# Nanobody design against a bacterial aldo/keto reductase

Target, a bacterial aldo/keto reductase: MQYTTLGRTGLAVSRLAFGAMTFTSGDRSIGSIYKTDADVADALVGEALDAGVNFFDTADAYASGQSETILGQVLKARRNEVVIASKVGFRTGTPLGQAGLSRRHILWSVEQSLKRIATDWIDVYIVHKEDPFTPIEETLSALDAVVRAGKVRYIGFSNWSAWKVAAALEIQKANGLALSRTDRCTTRCSVATSSATWFQ

Starting nanobody (numbered sequentially along the chain, as is the target): QVQLVESGGGLVQAEGSLRLSCLVSGDIFGIIAIGWYRQAPGKQREFVARISSRGRTKYADSVRGRFTISKDNSKKTLYLQMGSLQPEDTAVYYCRLIAEDTYWGQGTQVTVSS

Folding the sequences together gives this model.
């Protein structure tokens, strides 16, 4: 296995990443996304760990939180040996405010993610999409708060326009906020999403 | 086209032993995890044991210490050595390549009489 640093951080990560989007505990899958129960997930993660993968990707929206829960269960004994990335921004529930990048939602969502993963911290916390209704300053301030609280180590963006990422970095610098260090999949990490993908 | 063919099932008395085999066609054997599951009448299929591509084993609590999983990569064969068999071990035993896609054998019946 070859290793690199994740974006503009000192995190040593494998060049292959494991994607947990298909992890689910039953018929509660979202749409047509794959089902992977905890027993199969444990076997797949075990193969990834044996191959030297140390970077695991999930999100709060994956399988209504089941992806985070299953990944946390199967990585429990190895938590300190791995890097876990999760995400916020897509809708996770029926209440109107359980989506987007408001301070209220970010602070709530990170707590739910920590509970589901059963861990005290997330290594990389990624904004999963833009929120056109929340001022960028509010989002960045909330991300800084969760970093300073020790709940998240690094933050990043996914699916943001380049000018908005540049603007966010300038706001972070100008206000002494925690800097965003990575875009998802911009760190030369390949993502494997199933056992079939792993062995081809 | 991957095929899994189980064998070695049968009738055995309590405290007896059996060895199950699973022959796997194709080069995927030894590349991913492979294991045994079982289904008793009227119950859901349950995990028994698995072995990873690198030989790491895991067992269900109900069989730990009594069953031993192993494989022979040159013969593309998975084994389950079952000892100290009890009537509760009566089930159809299935071989499975551990992937999201379903790769099951047809099963072999194990019956443990008291």
């Amino acid at each position: 296995m070859q290793y690199t640093t994740l974006g503009r951080t000192g995190l040593a990560v494998s060049r292959l990443a494991f994607g947990a989007m298909t992890f689910t505990s039953g018929d509660r899958s979202i749409g047509s996304i794959y089902k992977t129960d905890a027993d199969v997930a444990d076997a797949l993660v075990g193969e990834a760990l044996d191959a030297g993968v140390n970077f695991f990707d999930t999100a709060d929206a994956y399988a209504s939180g089941q992806s985070e829960t299953i990944l946390g269960q199967v990585l429990k004994a190895r938590r300190n040996e791995v890097v876990i990335a999760s995400k916020v921004g897509f809708r996770t529930g029926t209440p109107l405010g359980q989506a987007g990048l408001s301070r209220r939602h970010i602070l709530w969502s990170v707590e739910q993610s920590l509970k589901r993963i059963a861990t005290d911290w997330i290594d990389v916390y990624i904004v999963h999409k833009e929120d056109p209704f929340t001022p960028i300053e509010e989002t960045l301030s909330a991300l800084d708060a969760v970093v300073r609280a020790g709940k998240v180590r690094y933050i990043g963006f996914s699916n943001w326009s380049a000018w908005k990422v540049a603007a966010a970095l300038e706001i972070q610098k100008a206000n002494g906020l925690a800097l965003s260090r990575t875009d998802r999949c911009t760190t030369r990490c390949s993502v494997a999403t199933s056992s079939a993908t792993w062995f081809q | 086209q991957v095929q899994l063919v189980e064998s070695g099932g049968g009738l055995v008395q309590a405290e007896g032993s059996l060895r199950l085999s699973c022959l796997v066609s194709g080069d995927i054997f030894g590349i991913i995890a492979i294991g045994w599951y079982r289904q008793a009448p009227g119950k859901q299929r349950e995990f028994v044991a698995r072995i990873s591509s690198r030989g790491r084993t895991k067992y269900a609590d109900s069989v730990r210490g009594r069953f031993t999983i192993s494989k022979d990569n040159s013969k593309k064969t998975l084994y389950l050595q079952m000892g100290s068999l009890q009537p509760e071990d009566t089930a159809v035993y299935y071989c499975r390549l551990i992937a999201e896609d379903t790769y099951w054998g047809q099963g072999t019946q194990v019956t443990v009489s008291s």

All structures and effects described here are computed rather than measured, and may not reflect real binding.

## Step 1: S52A

The binder's Ser52, in CDR2, only grazes the target's Glu47 and Asp50. If the binder takes on S52A, its engagement with the target is predicted to be enhanced, and this variant becomes the current lead.

Ala52 grazes the same residues. Elsewhere, hydrogen bonds from binder Tyr37 to target Asp39 and from binder Glu100 to target Thr22 disappear, so the contacts do not explain the gain.

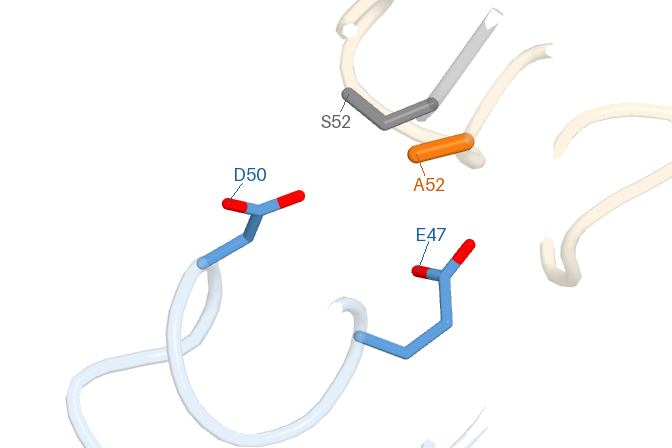
S52A near target Glu47 and Asp50, with the old side chain in gray, the new one in orange and target residues in blue. Dashes in these pictures mark polar contacts in a single prediction; the text goes by what most predictions agree on, which may be fewer bonds.

## Step 2: I31L, R50E, A99R

In the binder, Ile31 (CDR1) brushes target Phe199, and Ala99 (CDR3) has no lasting contact. Arg50 (CDR2) forms a salt bridge with target Asp42, hydrogen-bonds to the Asp39 backbone and rests against Ala43. Relative to the current lead, these substitutions make the predicted interaction much weaker.

The variant cannot be placed reliably on the target. Putting glutamate beside Asp42 would turn attraction into repulsion, though the other substitutions may share the blame.

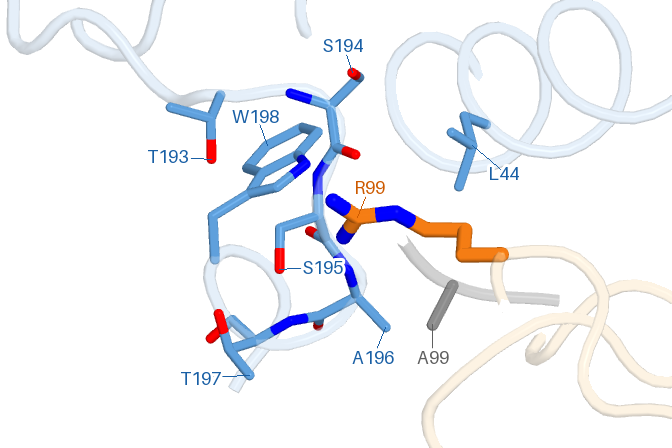
A99R overlaid on the lead's pose, near target Leu44 and Thr193 through Trp198.

## Step 3: S53R, R54Y, E100D

The binder's Ser53 (CDR2) hydrogen-bonds to target Glu47, including through the backbone. Neighboring Arg54 bonds to the backbone of target Asp50 and lies against Asp50 and Ala51, while Glu100 (CDR3) skims target Thr22 and Thr193 through Ser195. Applied to the lead, these substitutions yield a far looser binder in the prediction.

No dependable binding mode emerges. Arginine may be too large for the serine's place beside Glu47, and tyrosine removes a positive charge near Asp50, but the effects cannot be separated.

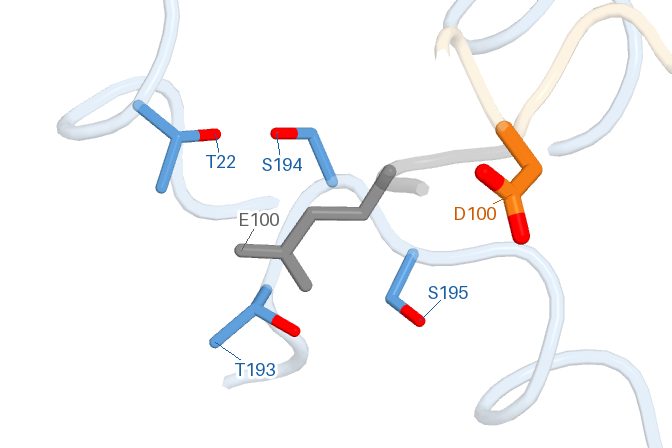
E100D overlaid on the lead's pose, near target Thr22, Thr193, Ser194 and Ser195.

## Step 4: I32Y, A33N, S53N

These binder positions all face target Glu47. In CDR1, Ile32 touches it lightly and Ala33 sits against it with a backbone hydrogen bond, while Ser53 hydrogen-bonds to it from CDR2. The prediction flags this set as a possible large affinity loss.

The variant's position on the target is uncertain. Each new side chain is larger than the old one, so together they may crowd Glu47.

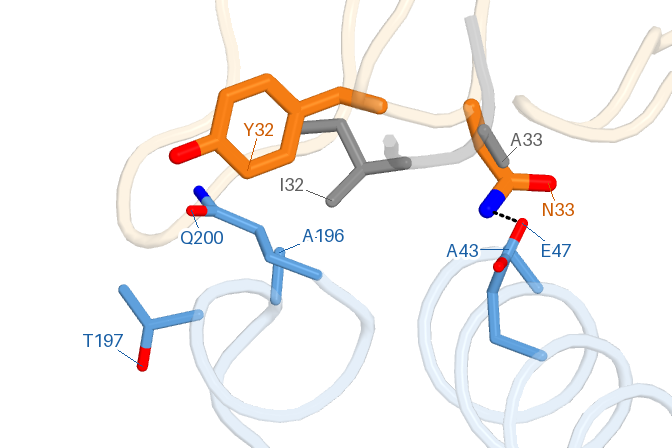
A33N and I32Y with target Ala43, Glu47, Ala196, Thr197 and Gln200.

## Step 5: R54K

The binder's Arg54 hydrogen-bonds to the backbone of target Asp50 and leans on Asp50 and Ala51. In the model, R54K appears to be neutral for binding, and the lead is unchanged.

Lys54 keeps the hydrogen bond but loses the packing, while binder Glu100 regains its bond to target Thr22. A long, positive hydrogen-bond donor seems to be enough here.

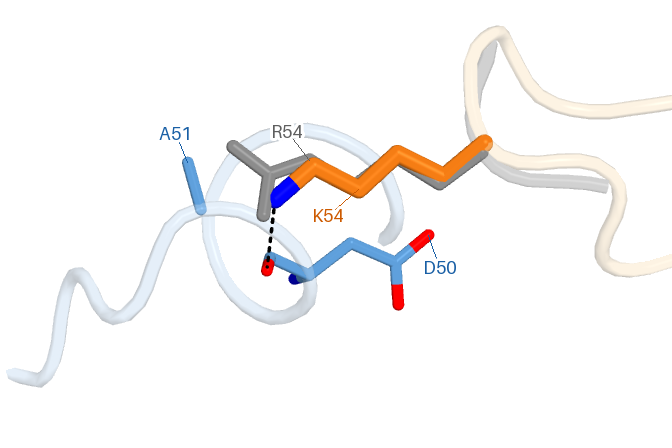
R54K beside target Asp50 and Ala51.

## Step 6: R50K, R96K, A99P

The binder's Arg50 pairs with target Asp42 and also contacts Asp39 and Ala43. In CDR3, Arg96 just reaches target Val40, and Ala99 makes no consistent contact. After these substitutions, the modelled interface is plausibly much less stable.

The model finds no convincing pose, although both lysines preserve charge. Proline may distort the CDR3 backbone, or Lys96 may lack arginine's reach. This step cannot tell these causes apart.

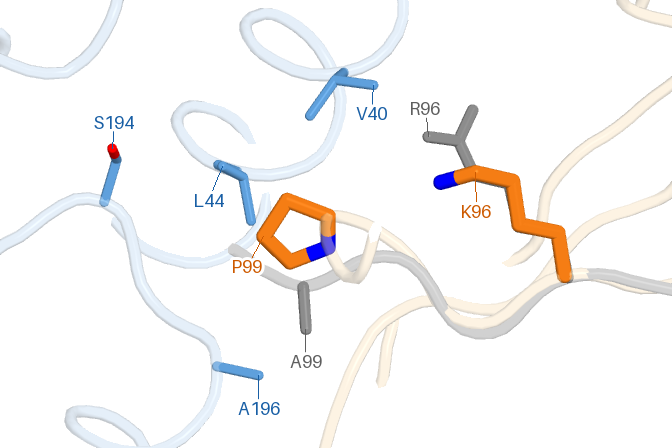
A99P and R96K overlaid on the lead's pose, near target Val40, Leu44, Ser194 and Ala196.

## Step 7: I32V, R50F, A52W, R56K

The binder's Ile32 and Ala52 lightly touch target Glu47, with Ala52 also near Asp50. Arg50 bridges to target Asp42. Arg56 (CDR2) forms a salt bridge with target Asp50, lies over Gly46 and hydrogen-bonds to its backbone. If the binder takes on these substitutions, its engagement is expected to be severely impaired.

No reliable complex is predicted. Phenylalanine cannot form the Asp42 salt bridge, and tryptophan may not fit in alanine's place, so the aromatic residues are the likelier causes.

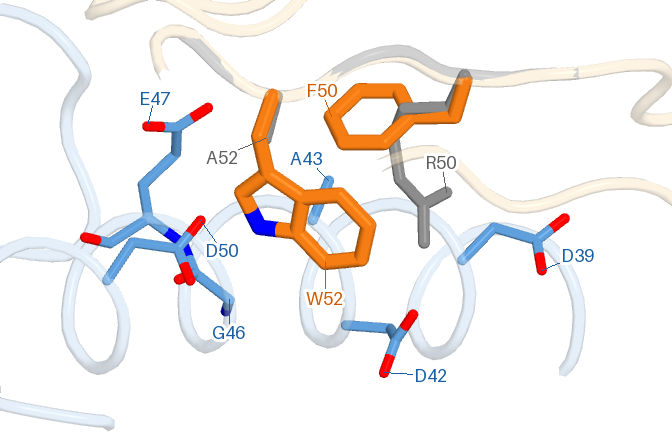
A52W and R50F overlaid on the lead's pose, facing target Asp39, Asp42, Ala43, Gly46, Glu47 and Asp50.

## Step 8: K58N, R96W, E100L

The binder's Lys58 (CDR2) forms a salt bridge with target Asp42. Arg96 grazes target Val40, and Glu100 skims Thr22 and Thr193 through Ser195. Compared with the current lead, this set makes the computed interaction far weaker.

The binder has no well-defined placement. Losing positive charge against an acidic surface could be responsible, as could the bulk of tryptophan.

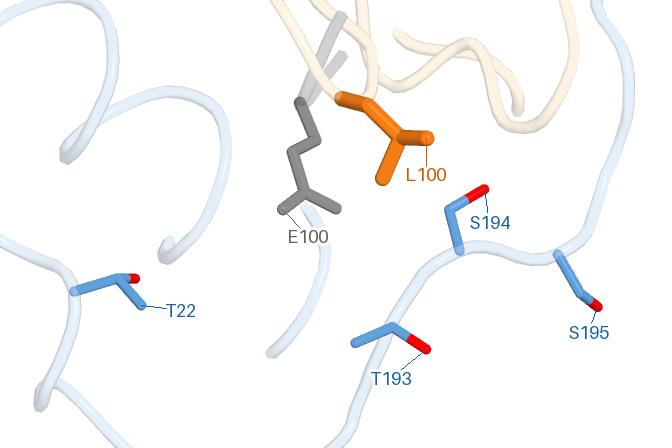
E100L near target Thr22, Thr193, Ser194 and Ser195.

## Step 9: A52T, S53Y, R96D

The binder's Ala52 brushes target Glu47 and Asp50, Ser53 hydrogen-bonds to Glu47, and Arg96 has marginal contact with Val40. These substitutions are predicted to yield a much looser binder.

The pose is too uncertain to read contacts from. Tyrosine may crowd Glu47, and Asp96 would bring negative charge toward an already acidic patch.

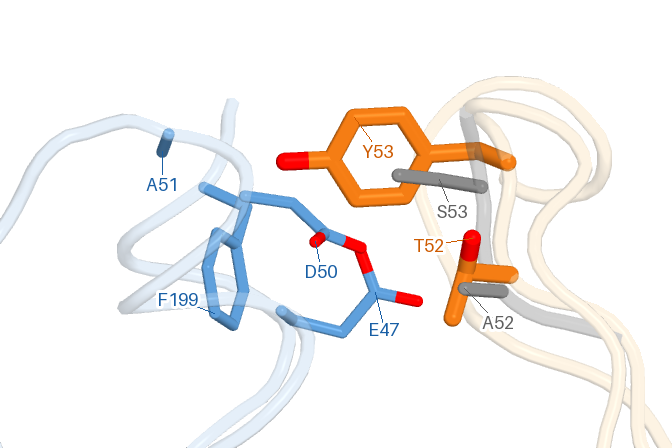
S53Y and A52T overlaid on the lead's pose, near target Glu47, Asp50, Ala51 and Phe199.

## Step 10: I31K, A33T, E100Q

The binder's Ile31 brushes target Phe199, Ala33 sits against Glu47 with a backbone hydrogen bond, and Glu100 skims Thr22 and Thr193 through Ser195. The model flags a possible affinity gain, and this variant becomes the current lead.

Thr33 keeps the backbone bond, adds a side-chain hydrogen bond to Glu47 and nestles against target Ala43. Lys31 has no steady partner, and Gln100 remains a light contact. Threonine's compact hydroxyl-bearing side chain is a plausible contributor, but the other substitutions make the binder more positive, which may also suit this acidic surface.

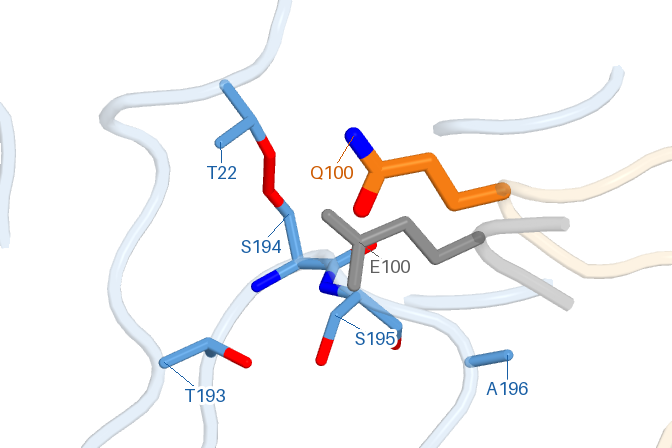
E100Q near target Thr22 and Thr193 through Ala196.

## Step 11: R54K

In the new lead, binder Arg54 still bonds to the backbone of target Asp50 and rests on Asp50 and Ala51. Per the prediction, R54K appears to leave binding about the same, and it is not carried forward.

Lys54 retains only the hydrogen bond, and the pose shifts. As in step 5, arginine's extra packing seems dispensable.

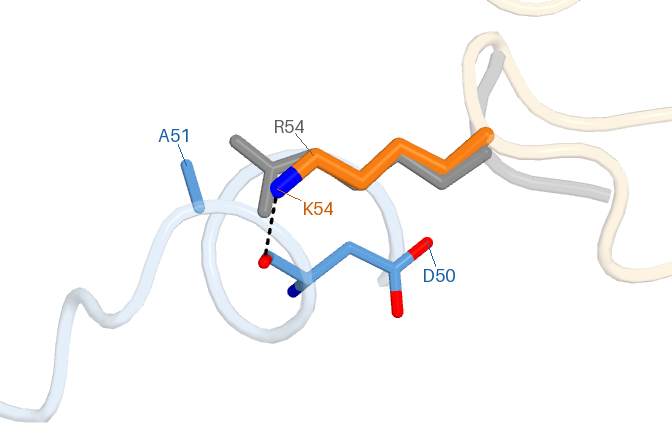
R54K next to target Asp50 and Ala51.

## Step 12: I32P, R50S, R56L, A99W

The binder's Arg50 and Arg56 form salt bridges with target Asp42 and Asp50, and lie against Ala43 and Gly46, respectively. Ile32 grazes target Glu47 and Ala196, and Ala99 grazes Val40, Leu44 and Ala196. With these substitutions, the predicted interface is plausibly far less stable.

No trustworthy pose is found. Neither serine nor leucine can keep a salt bridge, which may be enough to explain the loss, though proline and tryptophan could also disturb their loops.

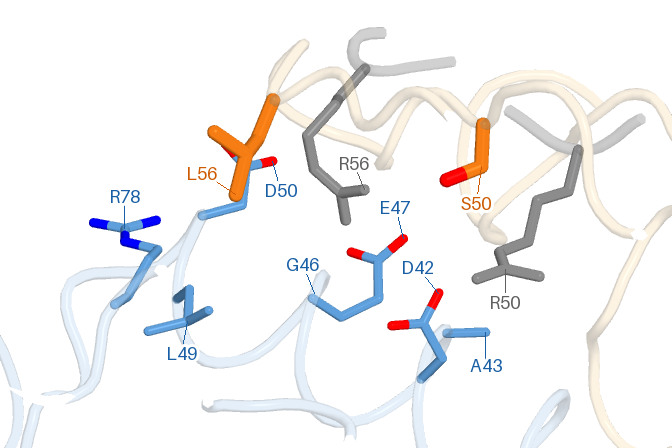
R56L and R50S with target Asp42, Ala43, Gly46, Glu47, Asp50 and Arg78.

## Step 13: I32V, R50K, A99T, D101G

The binder's Arg50 bridges to target Asp42 and rests against Asp42 and Ala43. Ile32 lightly touches target Glu47 and Ala196, Ala99 brushes Val40, Leu44 and Ala196, and Asp101 (CDR3) has no stable contact. If the binder takes on this set, its engagement is predicted to improve, and the variant becomes the current lead.

Lys50 keeps the salt bridge, Val32 and Thr99 remain light contacts, and Gly101 stays clear of the target. Binder Ile98 now also packs against target Asp39, while binder Lys58 loses its bridge to Asp42. Removing the charge of Asp101 may help, but no substitution is isolated. The result does suggest that R50K and I32V were not by themselves behind the losses in steps 6 and 7.

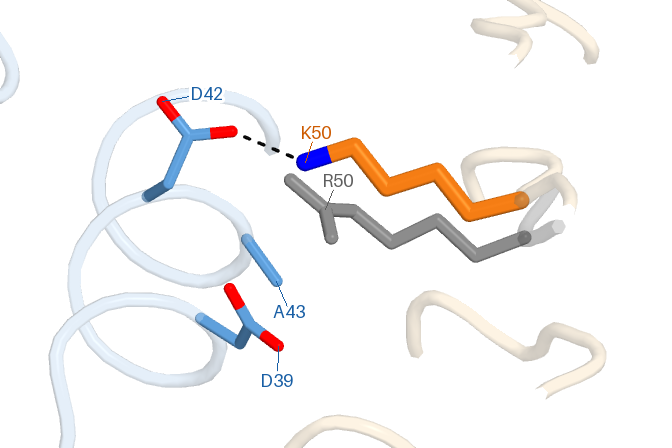
R50K facing target Asp39, Asp42 and Ala43.

## Step 14: K31N, R56Y, G101R

The binder's Lys31 grazes target Glu47 and Gln200, and Gly101 has no lasting contact. Arg56 holds target Asp50 by a salt bridge and Gly46 by packing and a hydrogen bond to its backbone. Relative to the current lead, these substitutions make the modelled interaction much weaker.

Tyr56 only brushes target Asp50 and Arg78, Asn31 brushes Trp198, and Arg101 finds no partner. Binder Lys58 regains its bridge to Asp42, but Ile98 loses its packing on Asp39. Losing the Arg56 contacts is the likeliest cause.

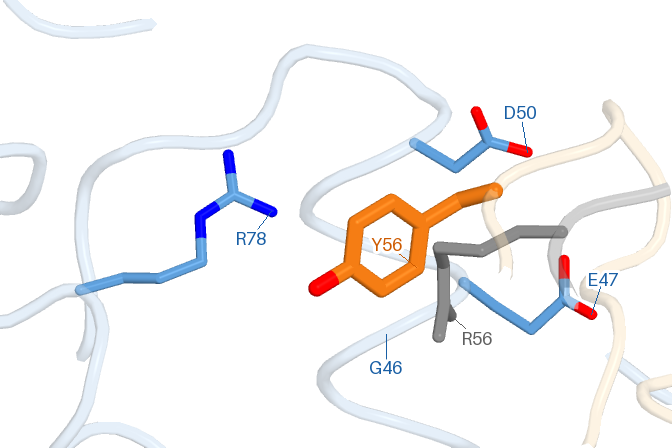
R56Y near target Gly46, Glu47, Asp50 and Arg78.

## Step 15: Q100R

The binder's Gln100 makes glancing contacts with target Thr22, Thr36, Val40, Leu44, Ala192 and Ser194. Applied to the lead, Q100R yields a far looser predicted binder.

This substitution alone leaves the model without a credible pose. The surrounding target residues are uncharged, so arginine may be too long for the space and lack a partner for its charge.

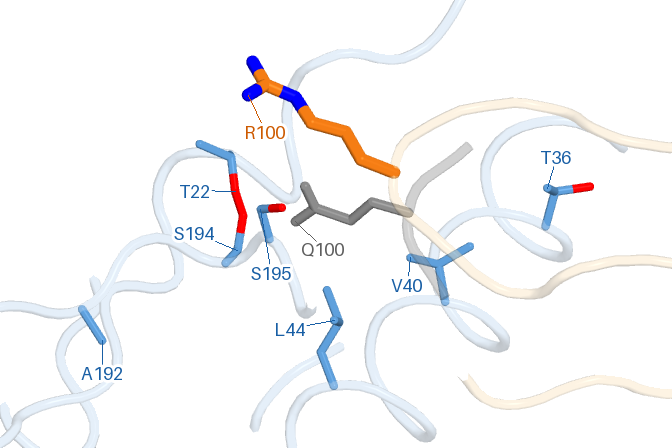
Q100R among target Thr22, Thr36, Val40, Leu44, Ala192, Ser194 and Ser195.

## Step 16: K58A

In the current lead, binder Lys58 makes only faint contact with target Asp42. The prediction flags K58A as possibly having no effect on affinity, and the lead stays as it is.

Ala58 has no steady contact, while binder Gln100 settles against target Thr193. Lys58 is probably redundant because Lys50 already pairs with Asp42.

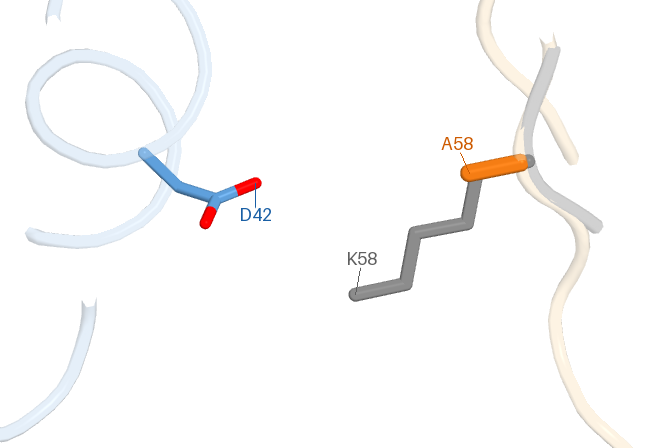
K58A near target Asp42.

## Step 17: I98T

The binder's Ile98 (CDR3) sits snugly against target Asp39, Val40 and Ala43. In the model, I98T appears to compromise binding severely.

The variant no longer docks with any certainty. Threonine is smaller and more polar, so it probably cannot cover the nonpolar patch at Val40 and Ala43.

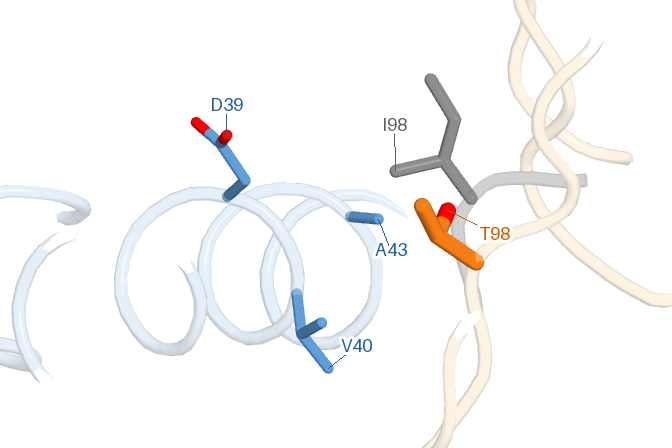
I98T against target Asp39, Val40 and Ala43.

## Step 18: R56S, I98L, T99V

The binder's Arg56 engages target Gly46 and Asp50, Ile98 lies against Asp39, Val40 and Ala43, and Thr99 grazes Val40 and Leu44. After these substitutions, the computed interface is plausibly much less stable.

Ser56 makes no lasting contact, Leu98 keeps Asp39 and Ala43 but loses Val40, and Val99 behaves like threonine. Binder Arg54 also lifts off target Ala51. The lost Arg56 contacts and a poorer fit at position 98 may both contribute.

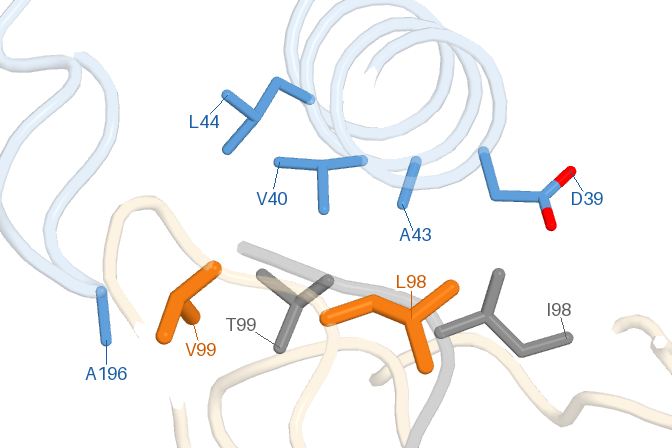
I98L and T99V near target Asp39, Val40, Ala43, Leu44 and Ala196.

## Best design

The best design is the lead from step 13, carrying I31K, I32V, A33T, R50K, S52A, A99T, E100Q and D101G. It is predicted to be far better than the starting nanobody, with moderate confidence in the modelled interface.

Final sequence: QVQLVESGGGLVQAEGSLRLSCLVSGDIFGKVTIGWYRQAPGKQREFVAKIASRGRTKYADSVRGRFTISKDNSKKTLYLQMGSLQPEDTAVYYCRLITQGTYWGQGTQVTVSS

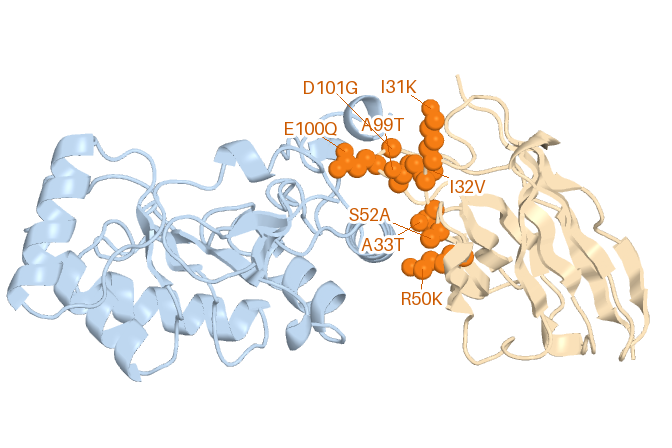
The whole final complex, with the target in pale blue, the binder in pale orange and side chains that differ from the start as orange spheres.

## What this target wants from a binder

The predictions favor positive side chains along the target's acidic, largely helical stretch from Asp37 to Asp50. In the best design, binder Lys50 pairs with target Asp42, Arg56 with Asp50, and Arg96 with Asp37 and Asp39. Lysine or arginine serves at binder positions 50 and 54, and position 58 tolerates alanine. Arginine is the safer choice at 56 and 96, although their replacements were tested only alongside other substitutions.

Around target Glu47, the predictions favor small residues: binder Thr33 and Ser53 for hydrogen bonds, with Ala52 close by. Binder Ile98 provides the nonpolar contact with target Val40 and Ala43, and framework Tyr37 hydrogen-bonds to target Asp39.

The clearest substitutions to avoid are threonine at binder position 98 and arginine at 100, since each alone causes a large predicted loss. Results from combined substitutions also argue against acidic residues at 50 or 96, bulky residues at 52 or 53, and giving up the salt bridges at 50 and 56.